The binder covers a patch of a thioesterase from Pseudomonadota where β-strands meet neighbouring loops. The surface combines a tryptophan, a proline and several valines with positively charged arginines and lysines.

Target sequence: MLSPWPVPAPFVQRRVAAPADIDAFNHVNNARYIDWANEIAWAHSEMLGLSMEDYKRIGTGCVVWRHEFDYIAPVALGDEIDVATWIAENDKRVRLVRAYEMRKTGTGAVVFRGRTKFVSIDMATGKPARMPKEFIEAYRPQGGD

The starting design is a helical minibinder of 63 residues: MEFLEKLTDKELNQFYHDVSDDFVKFFGDVQRKHGGYFNPKLRAKFERFMDIFEALVDERAKR

The predicted pose of the binder on its target:
């Protein structure tokens, strides 16, 4: 069986919707999907060798300027969710795009899709900066150009 | 951006700094005046800045 994801090799972690995640409508709060996306983004970057400590040493960071999120289906207490992320685009200059897809483990039903658009910046000045070789080598795109 | 090829290294560096200052002001204005929200007009302007920075990176790499 080939990957059920839009790309061959996303970084995937499993989550279980816990009572703290549930809103008054008995479904996972939309803000929690964003938390899951942020958490897997950092876990993926750390797996690629780019922790916050590495960013500080390199002196270049990524600043979010745009999120594009689709909340496709509700998630109930106790649901198991596969949270996936990959690099969708890297222009090797100043632009980086991370993508997300979240699916219910058992059925494979998509519950969330997202993209985060970044610009690389010099962390000391906040000015756009050429993407360092470490980012180019680590953040390799899938499924896009 | 064909005109970048005609700039000296010093002029290219100065242009980068001038554009970067303009970008920082623009980005800061979006935060202060629009709460970080990029409507279609602001998104287009952001992308025009990124096109300029892409061209600057490419031109620098040729030298």
């Amino acid at each position: 069986m080939l990957s059920p994801w839009p790309v061959p090799a996303p970084f995937v972690q499993r989550r279980v919707a816990a009572p703290a995640d549930i809103d008054a409508f008995n479904h996972v709060n939309n803000a929690r999907y964003i938390d899951w996306a942020n958490e897997i983004a950092w876990a993926h970057s750390e797996m690629l060798g780019l922790s916050m400590e590495d960013y500080k040493r390199i002196g270049t960071g990524c600043v979010v300027w745009r999120h594009e999120f689709d909340y496709i289906a509700p998630v109930a207490l106790g649901d198991e969710i596969d949270v996936a992320t990959w690099i969708a685009e890297n222009d090797k200059r100043v632009r980086l795009v991370r993508a997300y897809e979240m699916r219910k483990t058992g059925t494979g039903a998509v519950v969330f899709r997202g993209r985060t658009k970044f610009v690389s910046i010099d962390m000391a000045t906040g000015k756009p900066a050429r993407m360092p070789k470490e980012f180019i080598e680590a953040y390799r795109p899938q499924g896009g150009d | 951006m064909e005109f970048l090829e005609k700039l000296t290294d010093k002029e290219l560096n100065q242009f980068y700094h001038d554009v970067s200052d303009d970008f920082v002001k623009f980005f800061g204005d979006v935060q202060r005046k629009h709460g970080g929200y990029f409507n279609p007009k602001l998104r287009a302007k952001f992308e025009r800045f990124m096109d300029i920075f892409e061209a600057l990176v490419d031109e620098r790499a040729k030298r």

The target's strands contribute Trp65, Arg66, Arg95 and Val119, while its loops carry Arg93, Val94 and the stretch from Thr125 to Arg130. The binder faces them with its second and third helices and the connecting loop. All structures and binding effects described here are computed, and would need testing in the laboratory.

## Ser20Trp with Glu47Ile

The first variant replaces binder Ser20, which rests against target Lys127, and binder Glu47, which touches target Trp65 and forms a salt bridge and a backbone hydrogen bond with Arg95. Predicted affinity decreases sharply. The variant cannot be placed reliably on the target, and the effects of added bulk and lost charge cannot be separated.

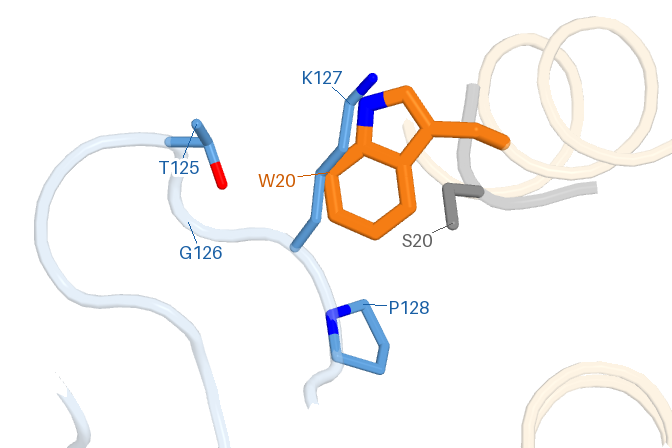
Ser20Trp, with the old side chain in gray, the new one in orange and target residues Thr125 to Pro128 in blue. These views use one predicted model apiece and draw its polar contacts as dashes; the text goes by what most predictions agree on, which may be fewer bonds.

## Phe53Met

Binder Phe53, on the third helix, lies against target Val94 and Pro128. With methionine there, the modelled interaction gets much weaker. The new contacts are uncertain, but a flexible chain may cover these two loops less well than a flat ring.

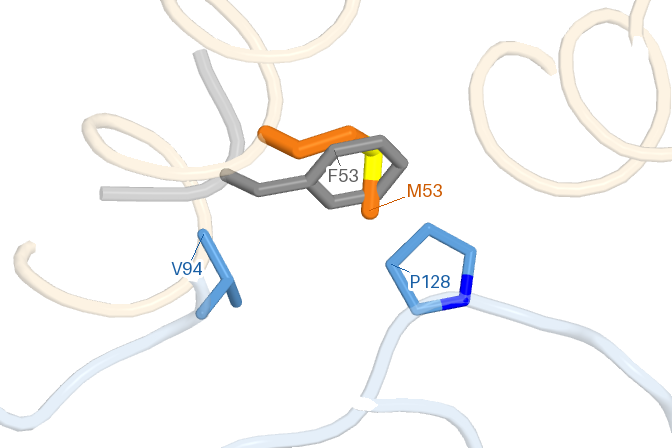
Phe53Met beside target Val94 and Pro128.

## Phe46Tyr

This replacement adds a hydroxyl to a binder ring that contacts target Trp65 and Val119. The variant is a far poorer predicted binder. No dependable structure emerges, though the hydroxyl may be costly to bury among nonpolar neighbours.

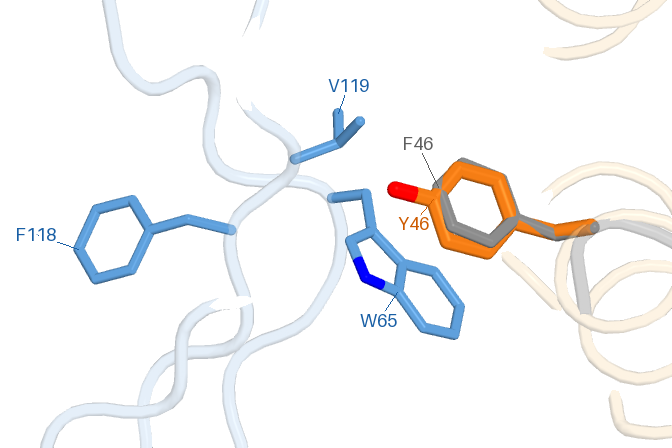
Phe46Tyr laid onto the earlier design's pose, with target Trp65, Phe118 and Val119.

## Glu47Lys

Lysine reverses the charge of binder Glu47, a salt-bridge partner of target Arg95. Predicted affinity decreases. The binding geometry is unresolved, but attraction to the arginine presumably turns into repulsion.

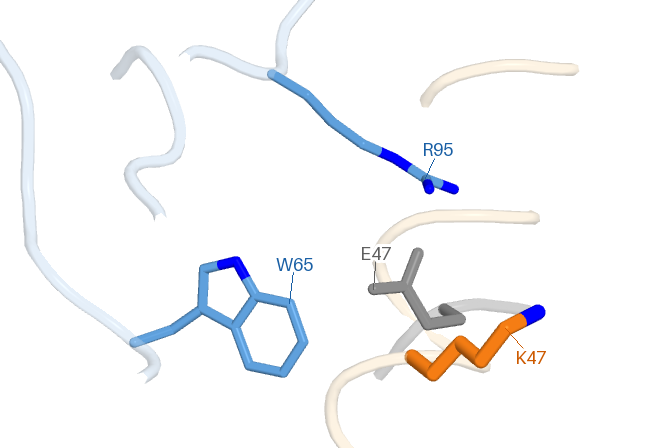
Glu47Lys near target Trp65 and Arg95.

## Val24His

On the binder's second helix, histidine replaces a valine that leans on target Lys127. The modelled interaction gets weaker. The larger, more polar ring may fit poorly against the loop, although its position is uncertain.

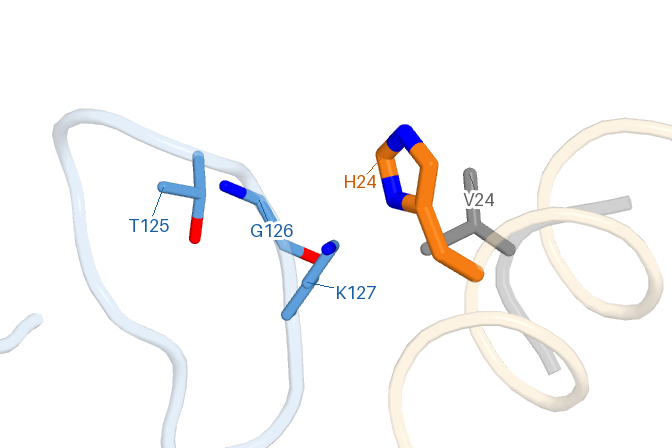
Val24His with target Thr125, Gly126 and Lys127.

## Phe53Leu with Val57Gln

Two binder residues change together: Phe53, which touches target Val94 and Pro128, and Val57, which touches target Arg93 and Arg130. The result is a poorer predicted binder. It has no trustworthy placement, and either replacement could be removing useful nonpolar contact.

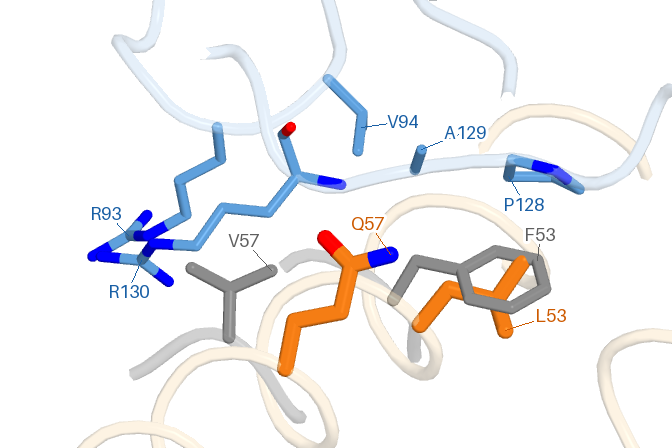
Phe53Leu and Val57Gln among target Arg93, Val94 and Pro128 to Arg130.

## His17Trp with Phe46Ile

Binder His17 only grazes target Lys127, whereas binder Phe46 sits against target Trp65 and Val119. When both are replaced, predicted affinity decreases greatly. The modelled complex is too uncertain to show whether the bulky tryptophan, the β-branched isoleucine or both are responsible.

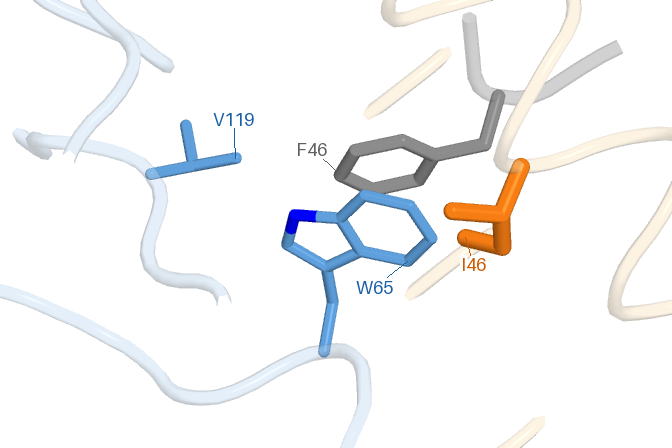
Phe46Ile beside target Trp65 and Val119.

## Tyr16His with Phe23Leu

Both of these binder positions engage target Pro128: Tyr16 hydrogen-bonds to its backbone, and Phe23 presses against it. The modelled interaction gets much weaker with the two replacements. Smaller side chains may fail to reach the proline, but no reliable structure confirms this.

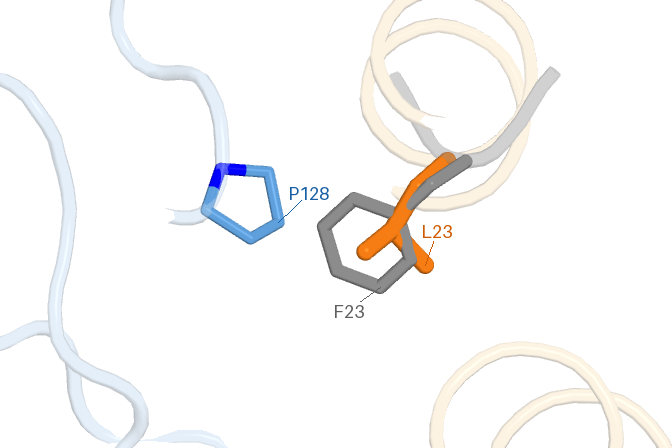
Phe23Leu next to target Pro128.

## Met50Leu

The starting design is still the best design so far, and here leucine replaces its Met50, which contacts target Arg95 and Val119. Predicted affinity increases, and Leu50 is carried forward.

Leucine keeps both partners, perhaps filling the space with less flexibility to lose on binding. Binder Ser20, Phe23 and Phe53 gain contacts with target Pro128, Val119 and Ala129, respectively, although binder Tyr16 loses its hydrogen bond.

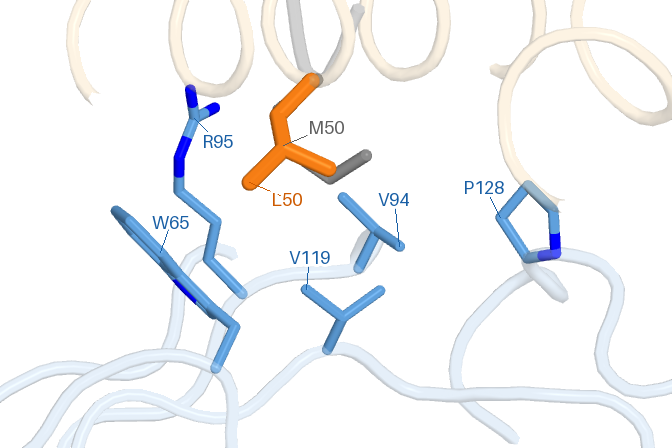
Met50Leu among target Trp65, Val94, Arg95, Val119 and Pro128.

## Ser20Gly

Glycine removes the side chain of binder Ser20, which now touches target Lys127 and Pro128. The modelled interaction gets much stronger, making this the best design so far.

Gly20 itself hardly meets the target, but binder Tyr16 regains its hydrogen bond to Pro128 and touches Lys127, while binder His17 hydrogen-bonds to that lysine. The contacts recently gained by binder Phe23 and Phe53 disappear. Glycine usually destabilizes helices, but here it may make room for the target loop, which would also fit the result for the variant containing Trp20.

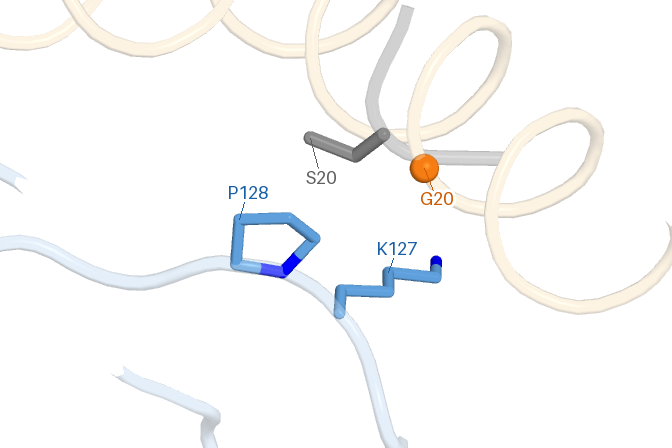
Ser20Gly facing target Lys127 and Pro128.

## Arg43Gln

Binder Arg43 lies against target Arg66, bringing two positive charges close together. With neutral glutamine, predicted affinity is essentially unchanged, and arginine stays. Gln43 touches target Trp65 and Arg66 without the charge conflict, so the contacts do not explain the lack of gain.

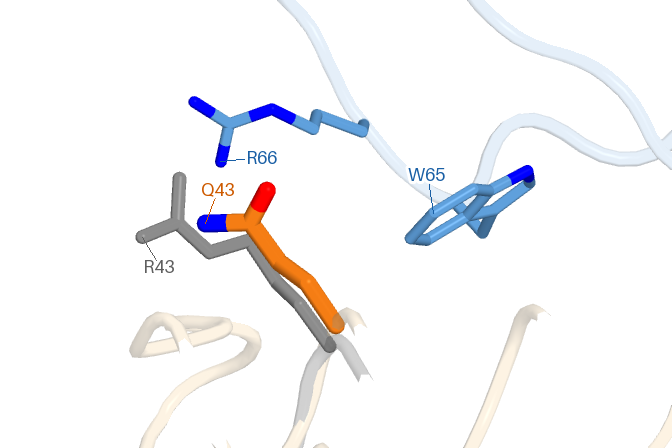
Arg43Gln with target Trp65 and Arg66.

## Asp21Tyr

Tyrosine replaces binder Asp21, which forms a salt bridge with target Lys127. This variant is a poorer predicted binder than the best design so far. The ring only brushes the lysine, apparently too little to make up for the lost charge pair.

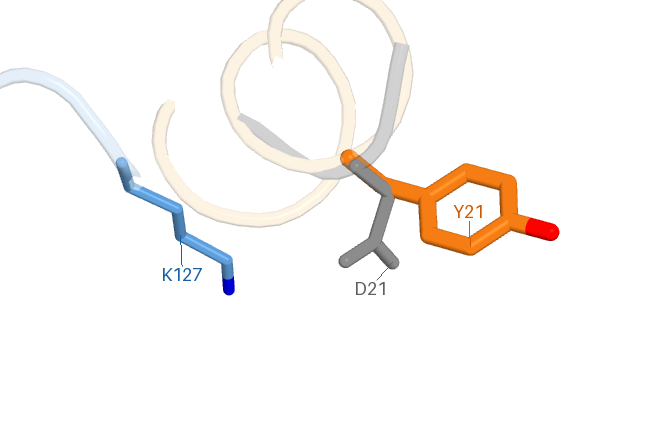
Asp21Tyr beside target Lys127.

## Asp51Tyr

The same replacement is made at binder Asp51, which pairs with target Arg95. The modelled interaction gets weaker. Tyr51 scarcely touches the arginine, and other losses include the backbone hydrogen bond between binder Glu47 and that residue. Binder Glu54 gains contact with Arg95, but this probably cannot offset the missing salt bridge.

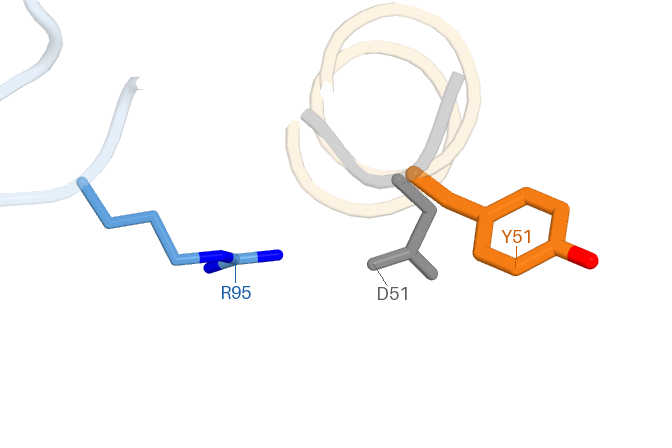
Asp51Tyr beside target Arg95.

## Glu47Arg

Arginine replaces binder Glu47, which still touches target Trp65 and bonds to Arg95. Predicted affinity decreases steeply. Arg47 keeps the tryptophan contact but loses both bonds and lies near target Arg66 and Lys117. Together with the lysine variant, this suggests that the basic patch disfavors another positive charge.

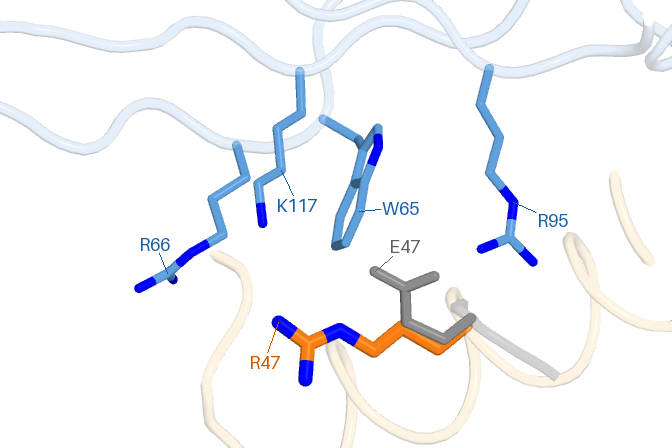
Glu47Arg among target Trp65, Arg66, Arg95 and Lys117.

## Asp21Arg

This replacement reverses the charge of binder Asp21, the partner of target Lys127. A much poorer predicted binder results. Arg21 makes little contact with the lysine, and binder Glu54 loses its salt bridge to target Arg93. The loss exceeds that with tyrosine, plausibly because a positive charge is added as well as a negative one removed.

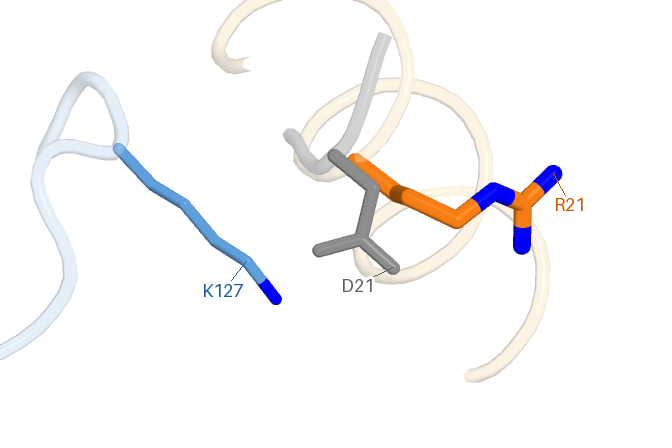
Asp21Arg near target Lys127.

## Phe38Tyr

In the binder's connecting loop, Phe38 rests on target Trp65. When it becomes tyrosine, the modelled interaction gets weaker. Tyr38 leaves the tryptophan and only skims target Arg66, while binder Tyr37 takes up contact with Trp65 and a backbone hydrogen bond with Arg66. The hydroxyl may push the loop into a less favorable arrangement.

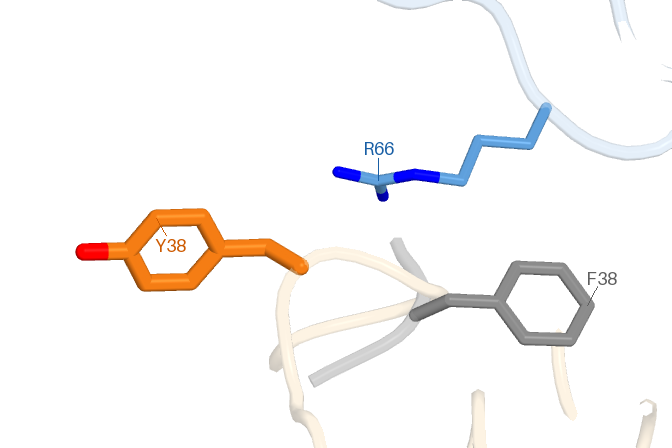
Phe38Tyr near target Arg66, with the old binder laid onto the new pose.

## Val24Leu

Leucine lengthens binder Val24, which now contacts target Gly126 and Lys127. Predicted affinity decreases. Leu24 retains only the lysine contact, and binder Phe23 and Phe27 part from target Ile121 and Val63, respectively. As with histidine, a larger side chain may disturb the seating of the helix.

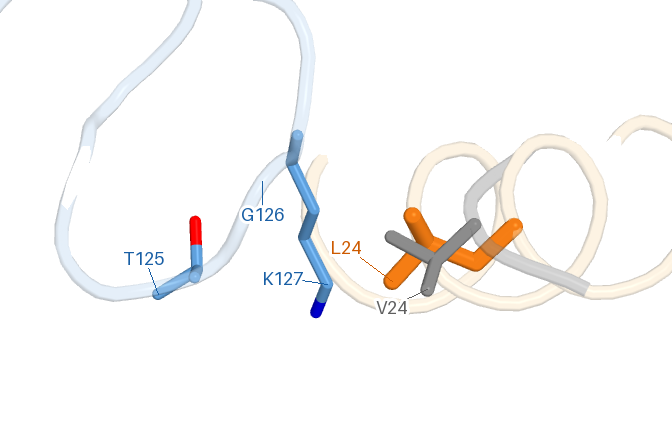
Val24Leu with target Thr125, Gly126 and Lys127.

## Phe46Met with Val57Phe

This variant replaces binder Phe46, against target Trp65 and Val119, and binder Val57, against target Arg93 and Arg130. The modelled interaction gets stronger, and both replacements are kept.

Met46 preserves the old contacts, while Phe57 adds target Val94, Pro128 and Ala129 to the two arginines. Binder Leu50 also reaches target Trp65, though binder Glu54 loses its salt bridge to Arg93. The ring's broader coverage of two loops is a plausible explanation, but neither replacement is tested alone.

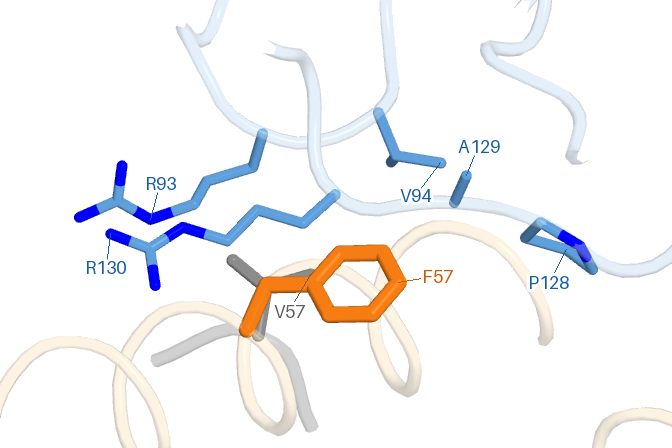
Val57Phe among target Arg93, Val94 and Pro128 to Arg130.

## What the predictions favor

The best design overall carries Ser20Gly, Phe46Met, Met50Leu and Val57Phe, and is a far better predicted binder than the starting design.

Its sequence is: MEFLEKLTDKELNQFYHDVGDDFVKFFGDVQRKHGGYFNPKLRAKMERFLDIFEALFDERAKR

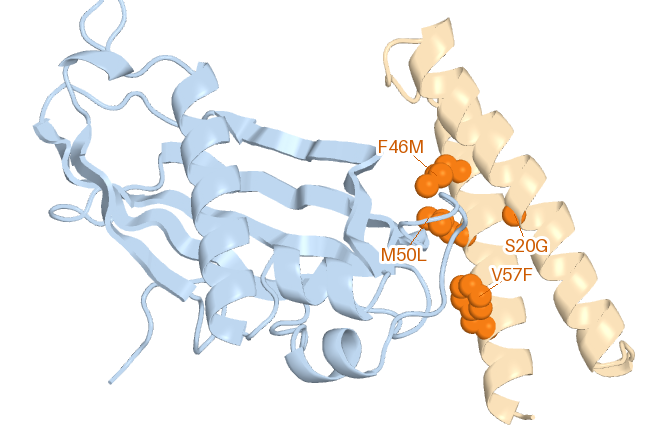
The whole final complex, with the target in pale blue, the binder in pale orange and side chains that differ from the start as orange spheres.

The predictions favor nonpolar cover for the target surface around Trp65 and Val119, supplied by binder Phe27, Phe38, Met46 and Leu50. Around target Pro128, the best design uses aromatic residues at binder positions 16, 23, 53 and 57, although only Phe53 is tested on its own. Where the second helix passes target Lys127, small residues fare best: glycine at binder position 20 and valine at 24.

Acidic side chains complete the modelled interface, with binder Asp21 paired to target Lys127, binder Glu47, Asp51 and Glu54 to target Arg95, and binder Asp58 to target Arg93. On the binder, the predictions argue against positive charge at 21 or 47, tyrosine in place of the acids at 21 or 51, a ring hydroxyl at 38 or 46, methionine at 53, and extra bulk at 24 and probably 20.